Side-chain replacements in a nanobody against a Rhizobiaceae nodulation protein

The starting design was a 116-residue nanobody that sat with all three CDR loops against a helical surface of a nodulation protein from Rhizobiaceae. Every structure and binding outcome described here was computed, not measured.

Target sequence: MDEDATAAISRFPDRSRAIRDLMAHNDGFRDMCSDLAVAEAELQKWRTSADPRRDRRIDEYLVLVEELAVEIANTLDAAAVVPFPKR

Starting nanobody: EVQLVESGGGLVQPGRSLTLSCAASGFSIKHVIMGWYRQAPGKQRELVAAILIDLTDYADSVKGRFTISRDNAKNSIYLQMNSLRPEDTALYYCAAADGVRGKTYWGQGTQVTVSS

Predicted complex (target, then binder):
Amino acid sequence: MDEDATAAISRFPDRSRAIRDLMAHNDGFRDMCSDLAVAEAELQKWRTSADPRRDRRIDEYLVLVEELAVEIANTLDAAAVVPFPKR
Amino acid sequence: EVQLVESGGGLVQPGRSLTLSCAASGFSIKHVIMGWYRQAPGKQRELVAAILIDLTDYADSVKGRFTISRDNAKNSIYLQMNSLRPEDTALYYCAAADGVRGKTYWGQGTQVTVSS
């Protein structure tokens, strides 16, 4: 649960409060952070793999990790302009 | 429920062009490896093209002639096939590989026939 935020906070340490706040109220954002954590874990596993597909898998997970990081940043930027209303 | 539905196949003359479409439902293609495979009679199924975000890969036999693309708004991928040859004749399948969730999906295929 809280591990889902670790990857995102590691990439955006200055925005940790915003990340935690948004995760509490936005299931899609929480899913993005969780997917980033899974993709980074998979990337690490493939870097040490003996599987012949290793290089292709590393390329794929690198692309996915970078895309998820961009989407997380864009979502944080959008939330800063139009904050989540408190209810 | 996941579905991949191919369309755009048909009979075309050599040297002509054709565009295949694959519409996905039940999941977003945004973070999934999407691809086109083909199988000719008596041959093994082979990868034609794949796309993940902006990362593309092509079989050597189609490089420079075929272009894979995606449209996230329509949740679809496309295969633009130019300079078609008789050896491109095959059943073309759309496929999805979700490495984050460990799932793979296949369409039913669309026939492309290149003949005089």
């Amino acid at each position: 649960m809280d591990e889902d935020a670790t990857a995102a906070i590691s990439r955006f340490p200055d925005r940790s409060r915003a990340i935690r706040d948004l995760m509490a109220h936005n299931d899609g954002f929480r899913d993005m952070c969780s997917d980033l954590a899974v993709a980074e874990a998979e990337l690490q596993k493939w870097r040490t793999s003996a599987d012949p597909r290793r290089d292709r898998r590393i390329d794929e997970y690198l692309v996915l990790v970078e895309e998820l990081a961009v989407e997380i940043a864009n979502t944080l930027d959008a939330a800063a302009v139009v904050p989540f209303p408190k209810r | 429920e996941v579905q991949l539905v191919e369309s755009g196949g048909g009979l075309v003359q050599p040297g002509r062009s054709l565009t295949l479409s694959c519409a996905a439902s039940g999941f977003s293609i945004k973070h999934v490896i999407m691809g086109w495979y083909r199988q000719a009679p008596g041959k093994q199924r082979e990868l034609v093209a794949a796309i993940l975000i902006d990362l593309t890969d092509y079989a050597d036999s189609v490089k420079g002639r075929f272009t894979i693309s995606r449209d996230n708004a329509k949740n679809s991928i496309y295969l633009q096939m130019n300079s078609l040859r008789p050896e491109d004749t095959a059943l073309y399948y759309c496929a999805a590989a979700d490495g984050v969730r460990g799932k793979t999906y296949w369409g039913q295929g669309t026939q492309v026939t290149v003949s005089s």

Residues are numbered sequentially along each chain, not by an antibody scheme. In CDR1, Lys30 and His31 made polar contacts with target Glu71. Ile33 and the CDR2 residues Leu52, Ile53 and Leu55 covered the target helix around Glu60, Val63 and Leu64. In CDR3, Val100 and Arg101 met target Asp35. Each step made one replacement in the running best and was compared with it.

The first step, I53Y, replaced an isoleucine lying against target Val63, Leu64 and Glu67. Predicted binding was much weaker. No reliable pose emerged, so contacts could not explain the loss.

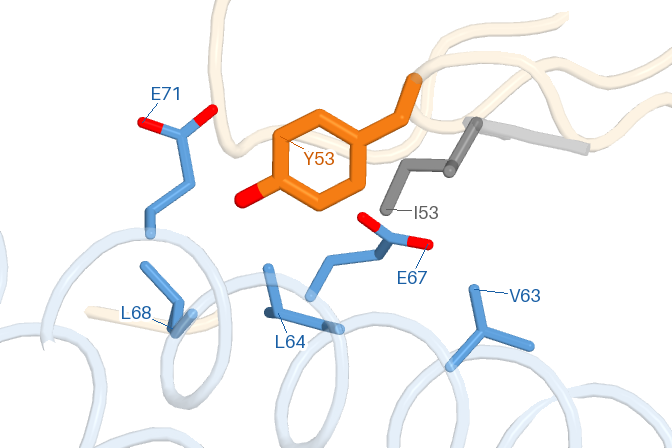
I53Y beside target Val63, Leu64, Glu67, Leu68 and Glu71, with the old side chain gray, the new one orange and target residues blue. Throughout, dashed lines are the polar contacts of just the one model drawn; only those that persist from model to model count as bonds in the text.

R101S exchanged the arginine that formed a salt bridge with target Asp35. Computed binding went down sharply. The variant could not be placed with confidence, but losing the charge pair was a plausible cause.

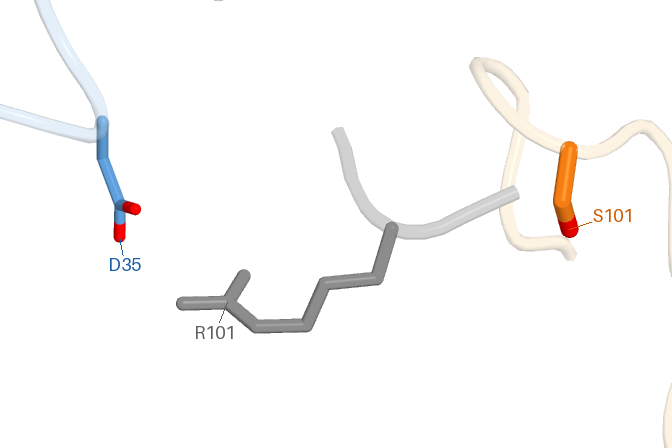
R101S laid onto the earlier pose, with target Asp35.

L55I altered a leucine resting on target Asp59, Glu60 and Val63. It was predicted to impair binding severely. The pose was uncertain; since these side chains are isomers, shape may have mattered as well as hydrophobicity.

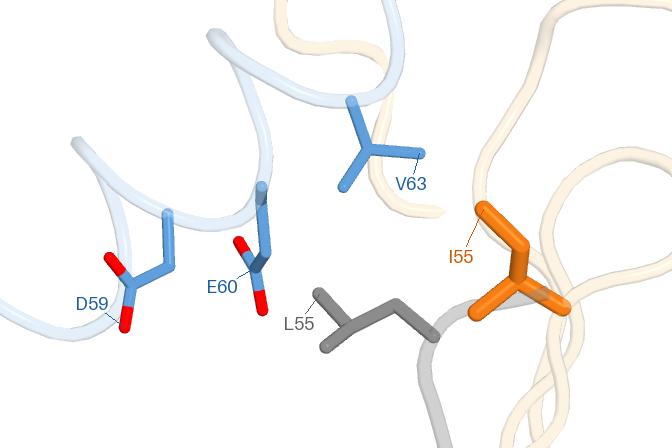
L55I with target Asp59, Glu60 and Val63.

A97E changed a CDR3 alanine that had no lasting contact with the target. Predicted binding was stronger, and the variant became the running best. Glu97 formed a salt bridge with target Arg57, apparently using a charge that alanine could neither reach nor complement.

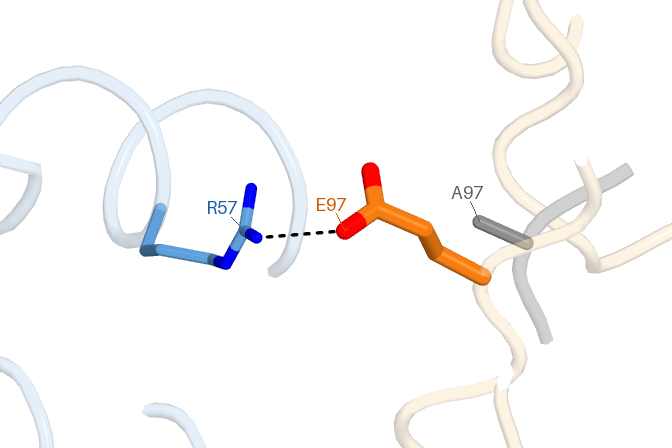
A97E with target Arg57.

L52D replaced the leucine lying against target Glu60. This was computed to be highly unfavorable. No dependable pose resulted, though a carboxylate beside Glu60 would be expected to be repelled.

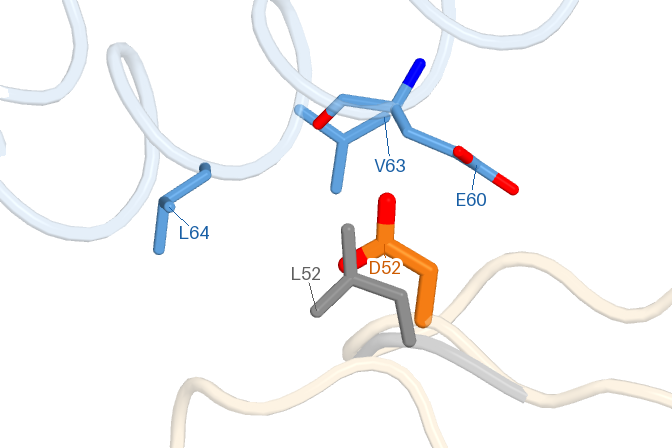
L52D laid onto the earlier pose, with target Glu60, Val63 and Leu64.

I33T changed a CDR1 isoleucine that also leaned on target Glu60. Computed binding went up, and the replacement was kept. Thr33 only grazed Glu60 in this model, but a smaller, polar side chain probably made a better neighbor for the acid.

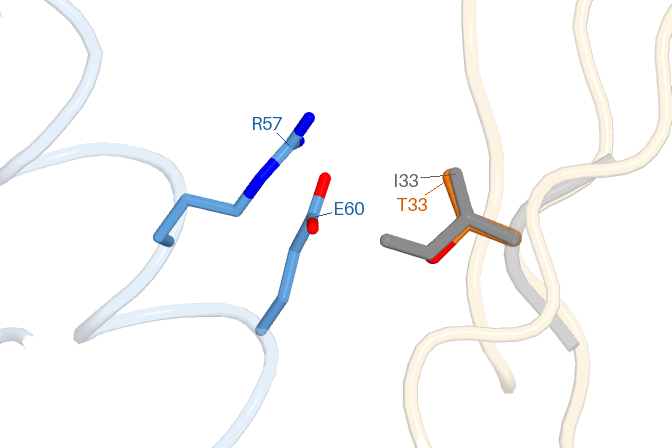
I33T with target Arg57 and Glu60.

L55D returned to the leucine over target Asp59, Glu60 and Val63. Predicted binding was far weaker. The complex had no clear arrangement; aspartate presumably removed nonpolar contact while adding negative charge to an acidic patch.

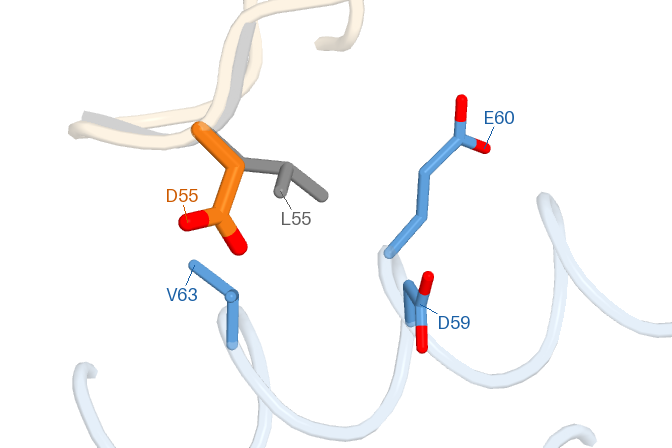
L55D laid onto the earlier pose, with target Asp59, Glu60 and Val63.

G99L gave a side chain to a CDR3 glycine that by then only brushed target Tyr61. It was predicted to improve binding and was carried forward. Leu99 nestled against target Arg57, Glu60 and Tyr61, with a backbone hydrogen bond to Tyr61, and binder Leu52 gained contact with target Leu64. The added packing seemingly outweighed a new close approach between two acids, binder Glu97 and target Glu60.

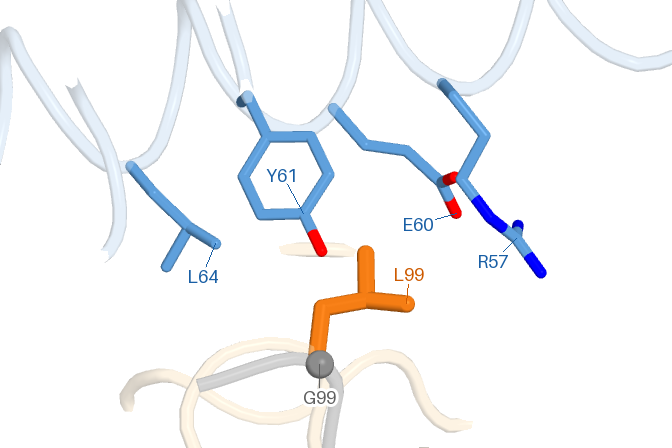
G99L with target Arg57, Glu60, Tyr61 and Leu64.

L55H put histidine in place of the leucine spanning target Asp59, Glu60 and Val63. Computed binding went down. His55 retained only the Val63 contact, and a new salt bridge from binder Glu97 to target Arg56 apparently did not make up for the lost coverage.

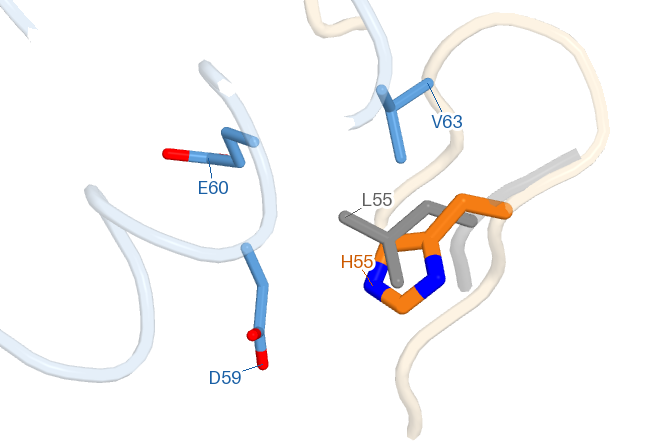
L55H with target Asp59, Glu60 and Val63.

D57E lengthened a CDR2 aspartate that had initially paired with target Arg56 but now hardly reached it. Predicted binding was essentially unchanged, so Asp57 stayed. Glutamate did form the salt bridge, suggesting that this charge pair was worth little overall.

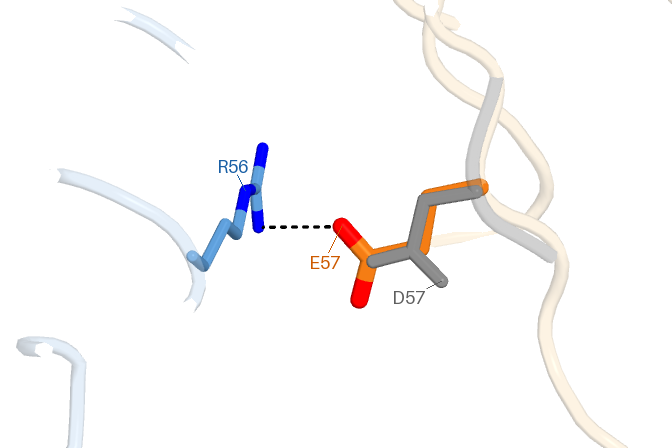
D57E with target Arg56.

V100R replaced the valine seated against target Asp35 and Val38. The change was computed to be strongly unfavorable. Arg100 made a salt bridge with Asp35 and touched target Leu64, but binder Thr33 lost a hydrogen bond that it had by then formed with target Glu60. Accommodating the long side chain may have shifted the interface.

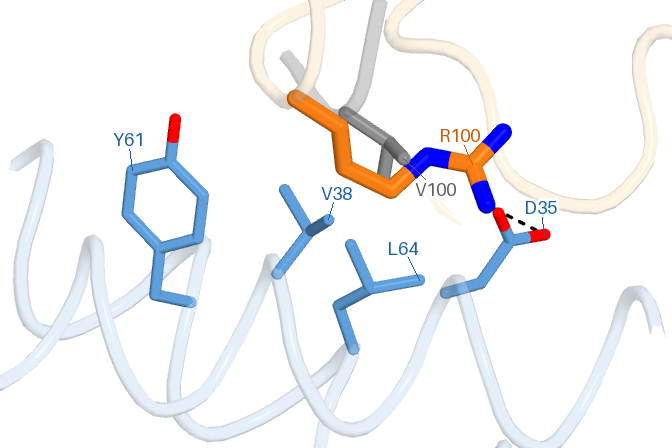
V100R with target Asp35, Val38, Tyr61 and Leu64.

L99A shortened the leucine contacting target Arg57, Glu60 and Tyr61. Computed binding went down steeply. Ala99 touched only Tyr61, the hydrogen bond from binder Thr33 disappeared, and binder Leu52 left target Leu64. Leucine's bulk therefore seemed to support neighboring contacts as well as its own.

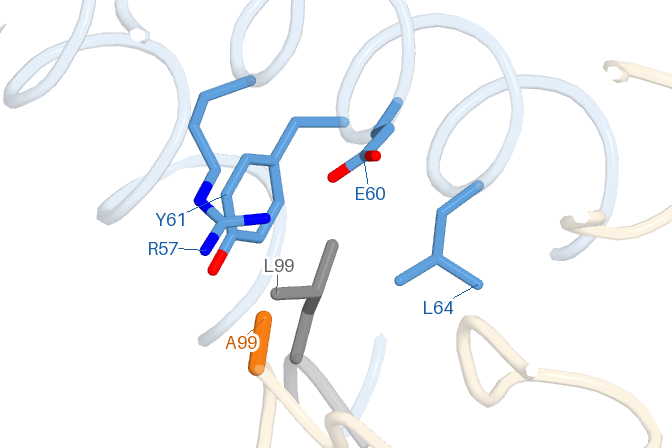
L99A with target Arg57, Glu60, Tyr61 and Leu64.

L52H exchanged a leucine that now covered target Glu60, Val63 and Leu64. Predicted binding was much weaker. His52 hydrogen-bonded to the Glu60 backbone but gave up Leu64, and binder Thr33 lost its bond to Glu60. The new polar contact was probably a poor trade for hydrophobic packing.

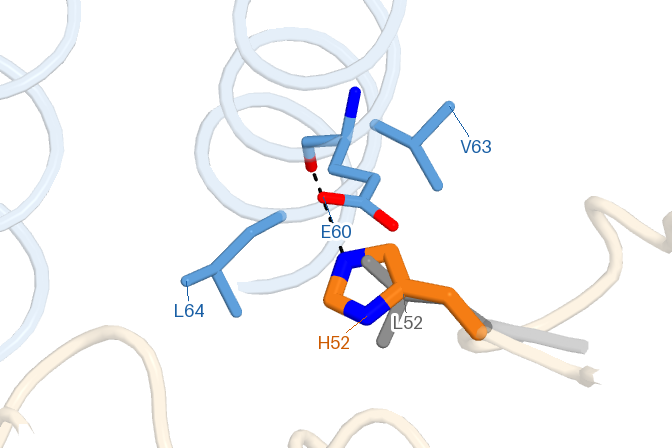
L52H with target Glu60, Val63 and Leu64.

I53Y was tried again on the current running best, where the isoleucine still met target Val63, Leu64 and Glu67. It was predicted to impair binding greatly. Tyrosine kept those partners, while target Leu64 lost contact with binder His31 and gained it with binder Leu99. The ring may have crowded its neighbors, although the contacts hardly explained so large a loss.

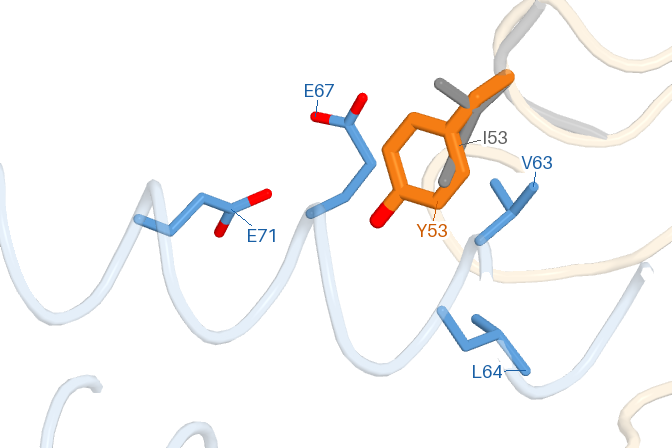
I53Y with target Val63, Leu64, Glu67 and Glu71.

E97W replaced the glutamate that paired with target Arg57 and lay near target Glu60. Computed binding went down. Trp97 found no stable partner, and binder Leu52 lost contact with target Leu64. The salt bridge was likely worth more than relief from the nearby like charge.

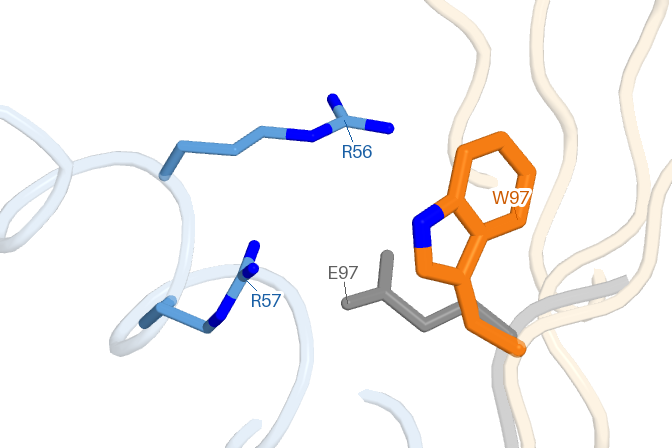
E97W with target Arg56 and Arg57.

I53L moved the branch point of the side chain on target Val63, Leu64 and Glu67. Predicted binding stayed about level, and Ile53 was retained. Leucine touched the same residues, suggesting that this site accepted either aliphatic shape.

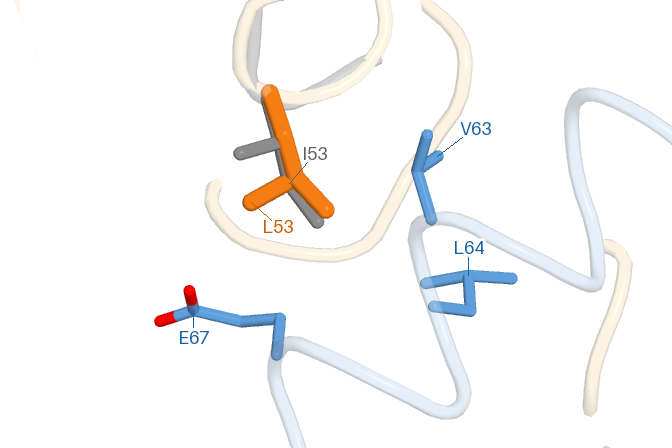
I53L with target Val63, Leu64 and Glu67.

V100Y put an aromatic ring where valine met target Asp35 and Val38. It was computed to be very unfavorable. Tyr100 kept those contacts and reached target Leu64 and Leu68, while binder Leu99 also reached Leu64. These additions did not account for the loss; as with arginine, the side chain may have been too large to fit comfortably.

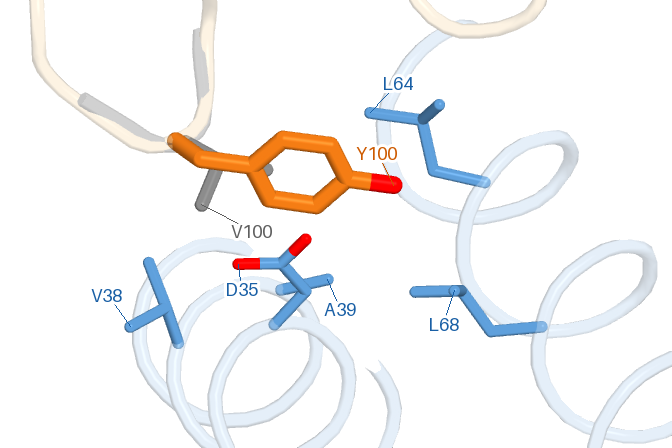
V100Y with target Asp35, Val38, Ala39, Leu64 and Leu68.

The best design of the series carried I33T+A97E+G99L. Its predicted binding was far stronger than that of the start, and its interface was modelled with confidence.

Final nanobody: EVQLVESGGGLVQPGRSLTLSCAASGFSIKHVTMGWYRQAPGKQRELVAAILIDLTDYADSVKGRFTISRDNAKNSIYLQMNSLRPEDTALYYCAAEDLVRGKTYWGQGTQVTVSS

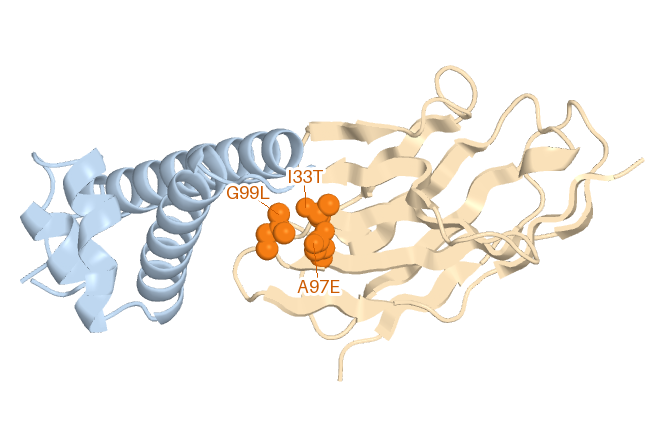
The final complex, with the target pale blue, the binder pale orange and side chains that differ from the start as orange spheres.

Against this target, the predictions favor aliphatic side chains along the helix bearing Glu60, Val63 and Leu64: leucine at binder positions 52, 55 and 99, and isoleucine or leucine at 53. Around that core they favor polar partners for the target's charges, namely binder Thr33 for Glu60, Glu97 for Arg57 and Arg101 for Asp35. A compact valine suits binder position 100. Binder Lys30 and His31 engage target Glu71 but were never varied, and either acid serves at binder position 57.

The predictions argue against aspartate or histidine at binder positions 52 and 55, isoleucine at 55, tyrosine at 53, bulky residues at 97 and 100, and small ones at 99 and 101. Extra contacts alone did not ensure stronger predicted binding, which appeared to depend on each side chain matching the size and polarity of its site.